Edits to a minibinder against bacterial aspartyl-tRNA synthetase

The target is bacterial aspartyl-tRNA synthetase, possibly a single domain of it: MVLTGGRLLADHAARAQDGDAPARTGKTIPLADNVGSVTGYPLPRFVSLRSDIVYVRAGPGMRYPVKWVYQRRNYPLEVIQEFDTWRKIRDSDGEEGWVHQSLLSGNRHVLIAGKAPVTILKKPEPDARPVAQMEPGVVAKLNECADNWCDVSASGYHGWVLKTSLWGVYEREESE

The starting binder is: MRKLTLEEFKKLSDILKKEGMFVLGQDEEGMIFFFDDDYELRIMSFEEVKEYMKKKKGVEINLN

Co-folded model of the target and the binder:
């Protein structure tokens, strides 16, 4: 019983294990140059913030100072290094820092990139019917990708948009 | 369950830091992720954090 003291607290901690594992959908994570020596997952890879407040540190550990704080649950990030339970992430602005893996999720999201609203379409075709417009900076769930298009969801709408209009998806990424 | 604002979270962070504990973040459900003074990862609601600190350190947390 020595290691089971405070069992209610330990139950909560168990759900944080392997937080940044890729989503189990049969998807291939394309363009991975390497695999993480700690996790065996692709490196680099896109993940998203699991939490509404996430401290980002200068290094992989509690001894490193906090550099900034994310307050954007589901915000997409790219894991570029791993150390123990810490992940070095890079955001769409090119800023890098270390986040504890329990605050990351393998569920995929993307950011609407560029300077102008993007029209999402009913089908992955240039002449398809418009569904909605999404502003730059909107975070959307990534549902699937085919060729140059991805299907995304935000604010109750879903539809297709060119990969070049997104941050958080690799050019050669494919879904089945 | 109560979700802390960033201001409240920073106040909690300062209180925990005085006791050798370090916050990591807060999730959508209001669960607080932190390392305790034994480097054990804890995931607790704010109410649970209050109970934990009262019992373990005799510290009463008030973020008002």
């Amino acid at each position: 019983m020595v290691l089971t003291g405070g069992r209610l607290l330990a139950d909560h901690a168990a759900r944080a294990q392997d937080g940044d594992a890729p989503a189990r959908t049969g998807k291939t994570i394309p363009l991975a140059d390497n695999v993480g020596s700690v996790t065996g997952y692709p490196l680099p890879r896109f993940v998203s913030l699991r939490s509404d407040i996430v401290y980002v540190r200068a290094g992989p550990g509690m001894r490193y100072p906090v550099k900034w704080v994310y307050q954007r649950r589901n915000y997409p990030l790219e894991v570029i290094q791993e150390f123990d339970t810490w992940r070095k992430i890079r955001d769409s602005d090119g800023e890098e820092g270390w986040v504890h893996q329990s605050l990351l999720s393998g569920n995929r999201h993307v950011l609407i990139a560029g300077k102008a609203p993007v029209t999402i379409l009913k089908k992955p075709e240039p002449d398809a019917r418009p569904v909605a417009q999404m502003e730059p900076g909107v975070v959307a769930k990534l549902n699937e990708c085919a060729d140059n298009w991805c299907d995304v969801s935000a604010s109750g709408y879903h539809g297709w948009v060119l990969k070049t209009s997104l941050w958080g998806v690799y050019e050669r990424e494919e879904s089945e | 369950m109560r979700k802390l604002t960033l201001e409240e979270f920073k106040k909690l962070s300062d209180i925990l830091k005085k006791e050798g504990m370090f916050v990591l973040g807060q999730d959508e459900e209001g669960m607080i992720f932190f390392f305790d003074d034994d480097y054990e990862l804890r995931i607790m609601s704010f109410e649970e954090v209050k109970e934990y600190m009262k019992k373990k350190k005799g510290v009463e947390i008030n973020l008002n």

All structures and binding effects here are computed estimates that await experimental testing.

The first mutant changes binder glutamate 29 to lysine, which is predicted to be helpful. The starting design cannot be placed reliably on the target, and the new lysine, in a loop, makes no lasting contact, so contacts do not explain why reversing the charge helps. Lys29 is carried forward.

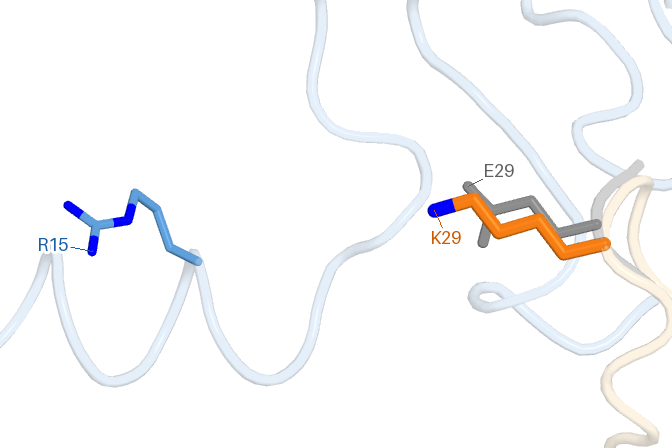
Glutamate 29 to lysine, with the old side chain in gray, the new one in orange and target Arg15 in blue. Throughout, dashed lines are the polar contacts of just the one model drawn; only those that persist from model to model count as bonds in the text.

Changing phenylalanine 35 to histidine, in the binder's second strand, is predicted to be harmful. The phenylalanine rests against target Met62 and His100, whereas the mutant has no dependable placement. A smaller, more polar ring probably makes a poorer partner for the nonpolar methionine.

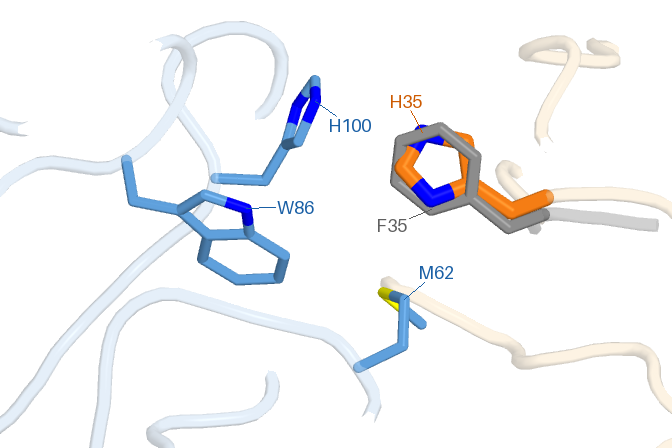
Phenylalanine 35 to histidine, with target Met62, Trp86 and His100.

In the binder's first strand, glycine 25 to leucine is predicted to be strongly deleterious. The glycine only grazes target Ile53, Val54 and Leu103, and with leucine the binder's position becomes uncertain. These hydrophobic neighbours might seem to invite a side chain, but the backbone likely lies too close to admit one this large.

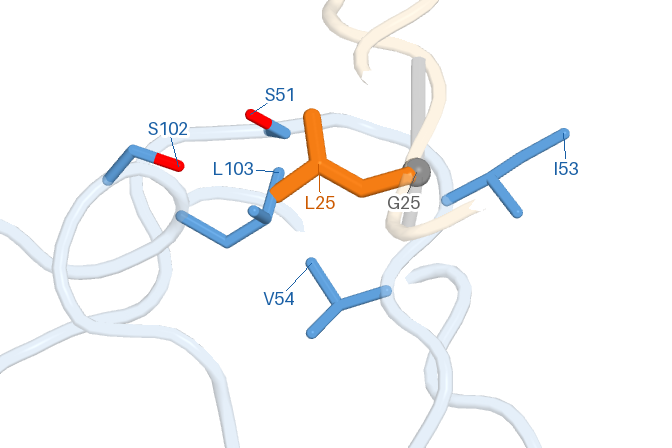
Glycine 25 to leucine, overlaid on the earlier pose, with target Ser51, Ile53, Val54, Ser102 and Leu103.

The next mutant, leucine 6 to threonine in the binder's first helix, is predicted to be harmful. Leucine nestles against target Ile53, Val69 and Gln71, while threonine leaves the complex poorly defined. The shorter, polar side chain presumably covers this largely hydrophobic patch less well.

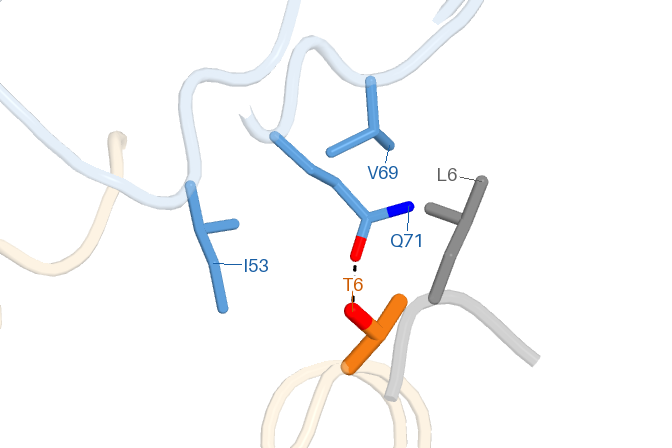
Leucine 6 to threonine, with target Ile53, Val69 and Gln71.

A neutral effect is predicted for aspartate 27 to asparagine, in the binder's first strand. Aspartate brushes target Ser51 and Asp52, and asparagine settles against Ser51. Removing a negative charge near the target's aspartate brings no evident gain, so the best design so far keeps Asp27.

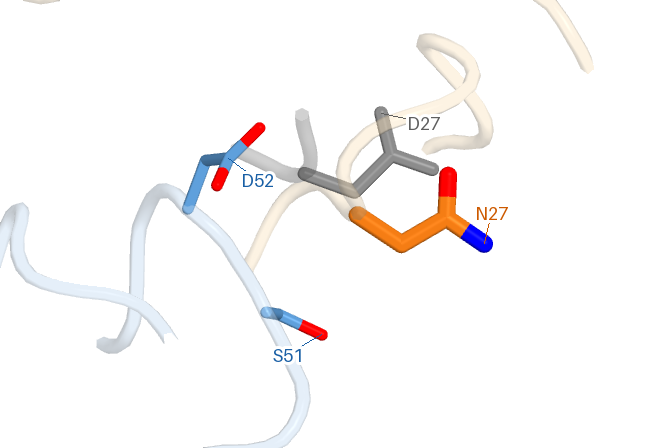
Aspartate 27 to asparagine, with target Ser51 and Asp52.

Back in the binder's first helix, phenylalanine 9 to leucine is predicted to be deleterious. The ring lies against target Ile53 and Tyr55, and without it no clear binding arrangement emerges. Leucine is also hydrophobic, which suggests that the ring's size or flat face matters.

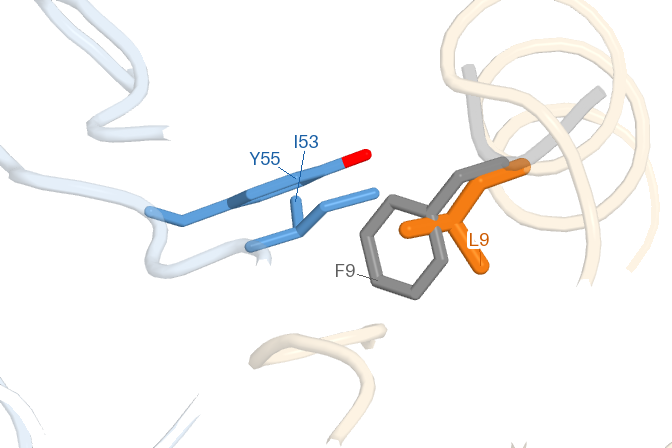
Phenylalanine 9 to leucine, with target Ile53 and Tyr55.

At the same position, phenylalanine 9 to histidine is predicted to be harmful. Histidine preserves the packing against target Ile53 and Tyr55 and even adds a hydrogen bond to Tyr55. That bond apparently fails to repay the cost of burying a smaller, polar ring, and the binder retains Phe9.

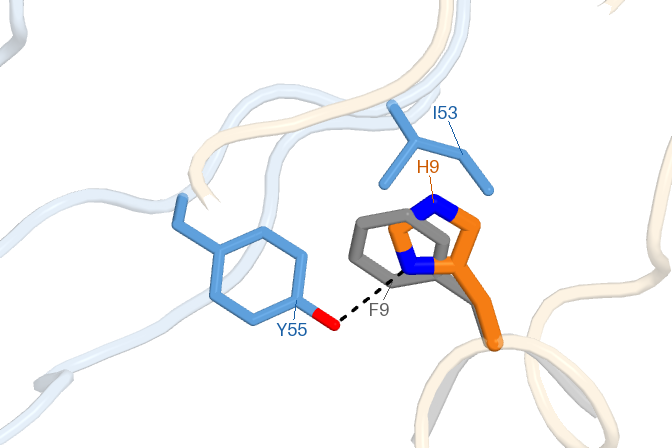
Phenylalanine 9 to histidine, with target Ile53 and Tyr55.

Editing leucine 24 to alanine, in the binder's first strand, is predicted to be very harmful. Leucine pairs its backbone with that of target Tyr55 and sets its side chain against target Trp86, His100 and Leu103. Alanine could make the same backbone hydrogen bond, yet the mutant has no reliable placement, so the side-chain packing probably anchors the strand.

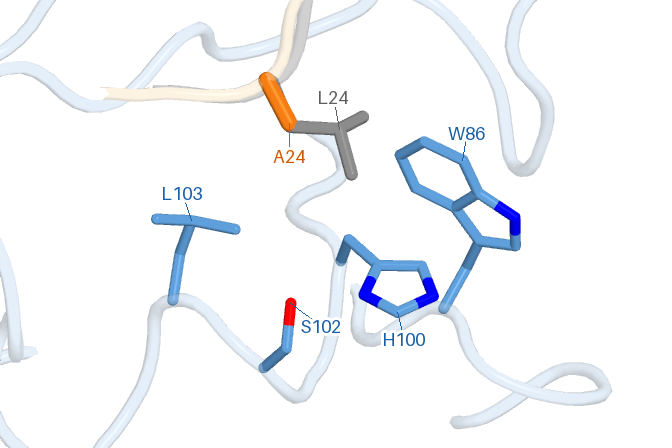
Leucine 24 to alanine, with target Trp86, His100, Ser102 and Leu103.

For binder leucine 6 to arginine, the predicted effect is strongly deleterious. The fit against target Ile53, Val69 and Gln71 gives way to an uncertain pose. Taken with the threonine mutant, this suggests that the patch prefers a nonpolar partner and tolerates a long, charged one especially poorly.

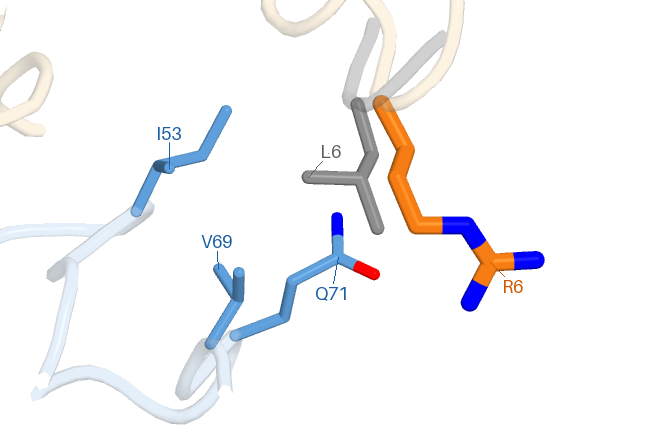
Leucine 6 to arginine, overlaid on the earlier pose, with target Ile53, Val69 and Gln71.

Changing binder glycine 25 to phenylalanine is predicted to be very harmful. Where glycine skims target Ile53, Val54 and Leu103, a rigid ring likely has no room, and the mutant finds no convincing position on the target.

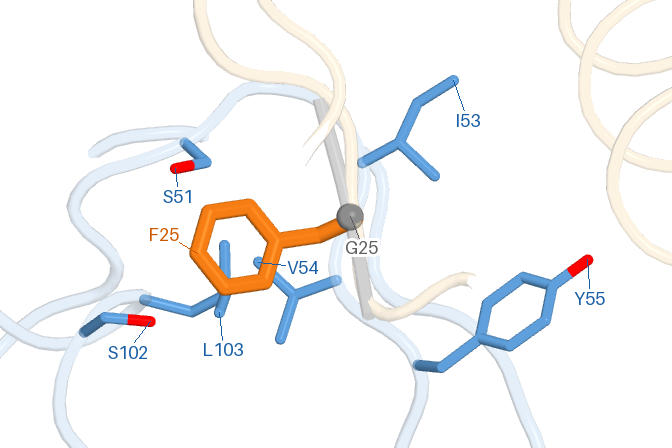
Glycine 25 to phenylalanine, overlaid on the earlier pose, with target Ser51, Ile53, Val54, Tyr55, Ser102 and Leu103.

Earlier in the same binder strand, phenylalanine 22 to valine is predicted to be deleterious. Phenylalanine leans on target Met62, and with valine the complex is no longer well defined. Valine's branched shape may suit this spot poorly, though the contacts do not establish a cause.

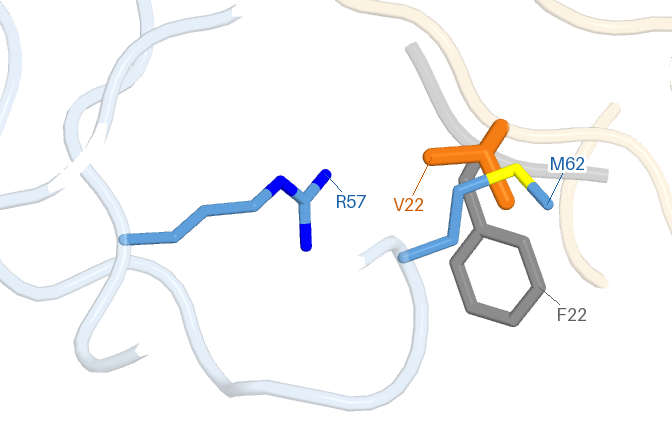
Phenylalanine 22 to valine, with target Arg57 and Met62.

In a binder loop, tyrosine 39 to proline is predicted to be highly beneficial. Tyrosine lies against target Met62, while proline has no persistent contact, and the binder shifts. Binder Lys3 now meets target Asp52, binder Ser13 hydrogen-bonds to target Tyr55, and binder Leu24 reaches target Met62. In exchange, binder Glu28 loses its packing against target Arg73, and binder Phe33 leaves target Ser102 and Leu103. Proline restricts the backbone, so the gain may come from a reshaped loop that lets the first helix and strand seat better. This mutant, carrying Lys29 and Pro39, becomes the best design so far.

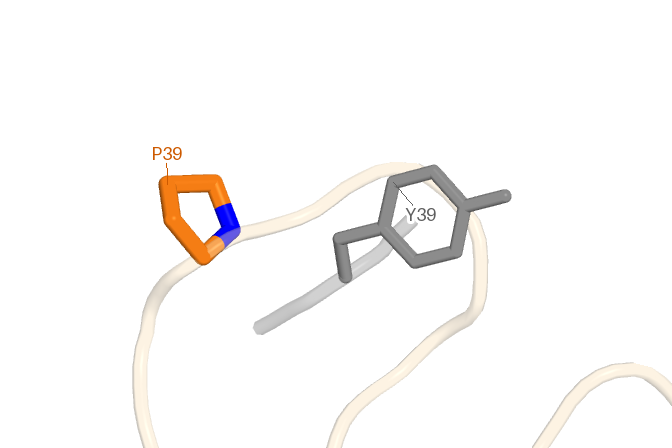
Tyrosine 39 to proline, with the old binder overlaid on the new pose and no target residue near enough to draw.

Tyrosine 52 to phenylalanine, in the binder's second helix, is predicted to be harmful. Neither residue keeps in contact with the target, so the interface offers no explanation. The lost hydroxyl may matter to the binder's own structure.

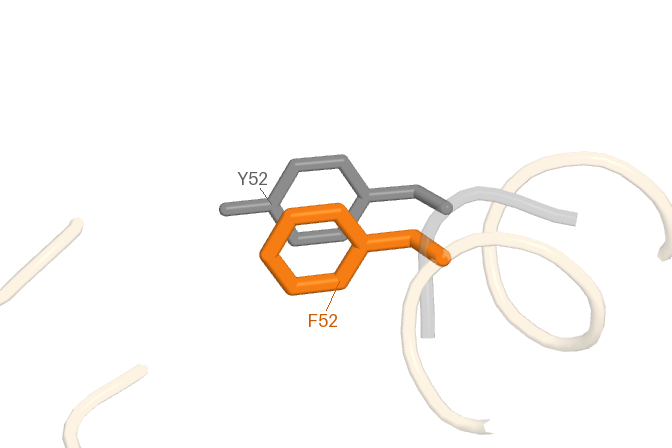
Tyrosine 52 to phenylalanine, with no target residue near enough to draw.

The binder loop edit leucine 41 to alanine is predicted to be strongly deleterious. Leucine presses against target Arg15, whereas alanine makes only glancing contact with target Arg15, Ala16, His100 and Ser102. The pose moves, separating binder Ser13 from target Tyr55 and breaking the hydrogen bond from the backbone of binder Val23 to target Arg57. Leucine's bulk seems to support contacts well beyond its own.

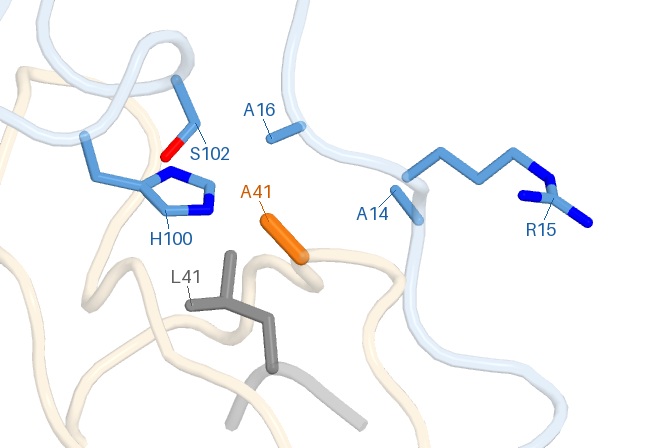
Leucine 41 to alanine, with target Ala14, Arg15, Ala16, His100 and Ser102.

With binder glycine 25 to tryptophan, a very harmful effect is predicted. Glycine still sits lightly against target Ile53, Val54 and Leu103 in the best design so far, and the mutant cannot be placed with any certainty. As with leucine and phenylalanine, crowding is the likely cause.

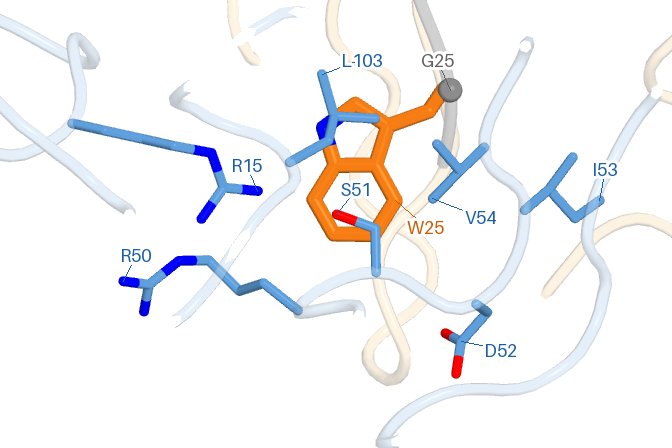
Glycine 25 to tryptophan, overlaid on the earlier pose, with target Arg15, Arg50, Ser51, Asp52, Ile53, Val54 and Leu103.

Changing binder phenylalanine 22 to aspartate is predicted to be beneficial. Both residues touch target Met62, so that contact needs no aromatic ring and does not explain the gain. The negative charge may complement nearby target Arg57, although no salt bridge between them is modelled. Valine offers no such charge, but it was tried without Pro39, which limits the comparison. Asp22 joins the best design so far.

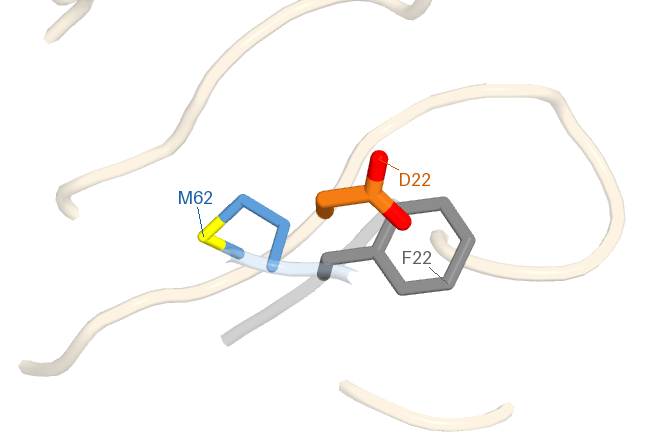
Phenylalanine 22 to aspartate, with target Met62.

Glutamine 26 to tryptophan, in the binder's first strand, is predicted to be very harmful. Both residues form backbone hydrogen bonds with target Asp52 and Ile53 and lie against Ile53, but the binder moves. Its Leu6 trades target Ile53 and Gln71 for Trp68, and its Ser13 loses the hydrogen bond to target Tyr55. That tyrosine gains packing from binder Val23 and a hydrogen bond from the backbone of binder Phe9, apparently too little to compensate. The bulky ring probably displaces the first helix, and Gln26 stays.

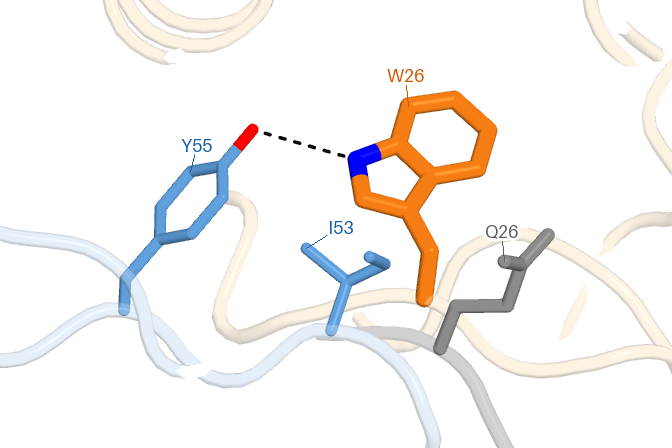
Glutamine 26 to tryptophan, with target Ile53 and Tyr55.

The best design overall combines Asp22, Lys29 and Pro39. Its interface is modelled with confidence, and it is predicted to be far better than the start: MRKLTLEEFKKLSDILKKEGMDVLGQDEKGMIFFFDDDPELRIMSFEEVKEYMKKKKGVEINLN

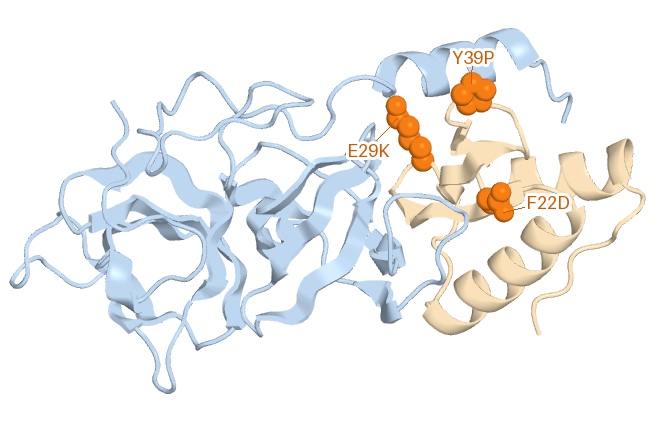
The final complex, with the target in pale blue, the binder in pale orange and the side chains changed from the start as orange spheres.

The predictions favor a binder strand that pairs with the target's backbone, through Leu24 to target Tyr55 and through Gln26 to target Asp52 and Ile53. Along that binder strand, they favor a substantial hydrophobic side chain at 24 for target Met62, Trp86, His100 and Leu103, with glycine at 25 and aspartate at 22. The binder's first helix does best with nonpolar Leu6 and aromatic Phe9 over target Ile53, and with small, polar Ser13 hydrogen-bonded to target Tyr55.

Around this core, the final model places binder Ile32 on target Leu103, binder Phe34 on target Met62 and His100, binder Leu41 now on target Ser102, and binder Ile43 on target Arg15. The binder's acidic Asp27 and Glu28 form salt bridges with target Arg15 and Arg73, respectively. The predictions also favor keeping binder Lys29, Pro39 and Tyr52, despite their lack of steady contact. They argue against bulky side chains at binder position 25, tryptophan at 26, valine at 22, polar replacements at 6, 9 or 35, and trimming the leucines at 24 or 41.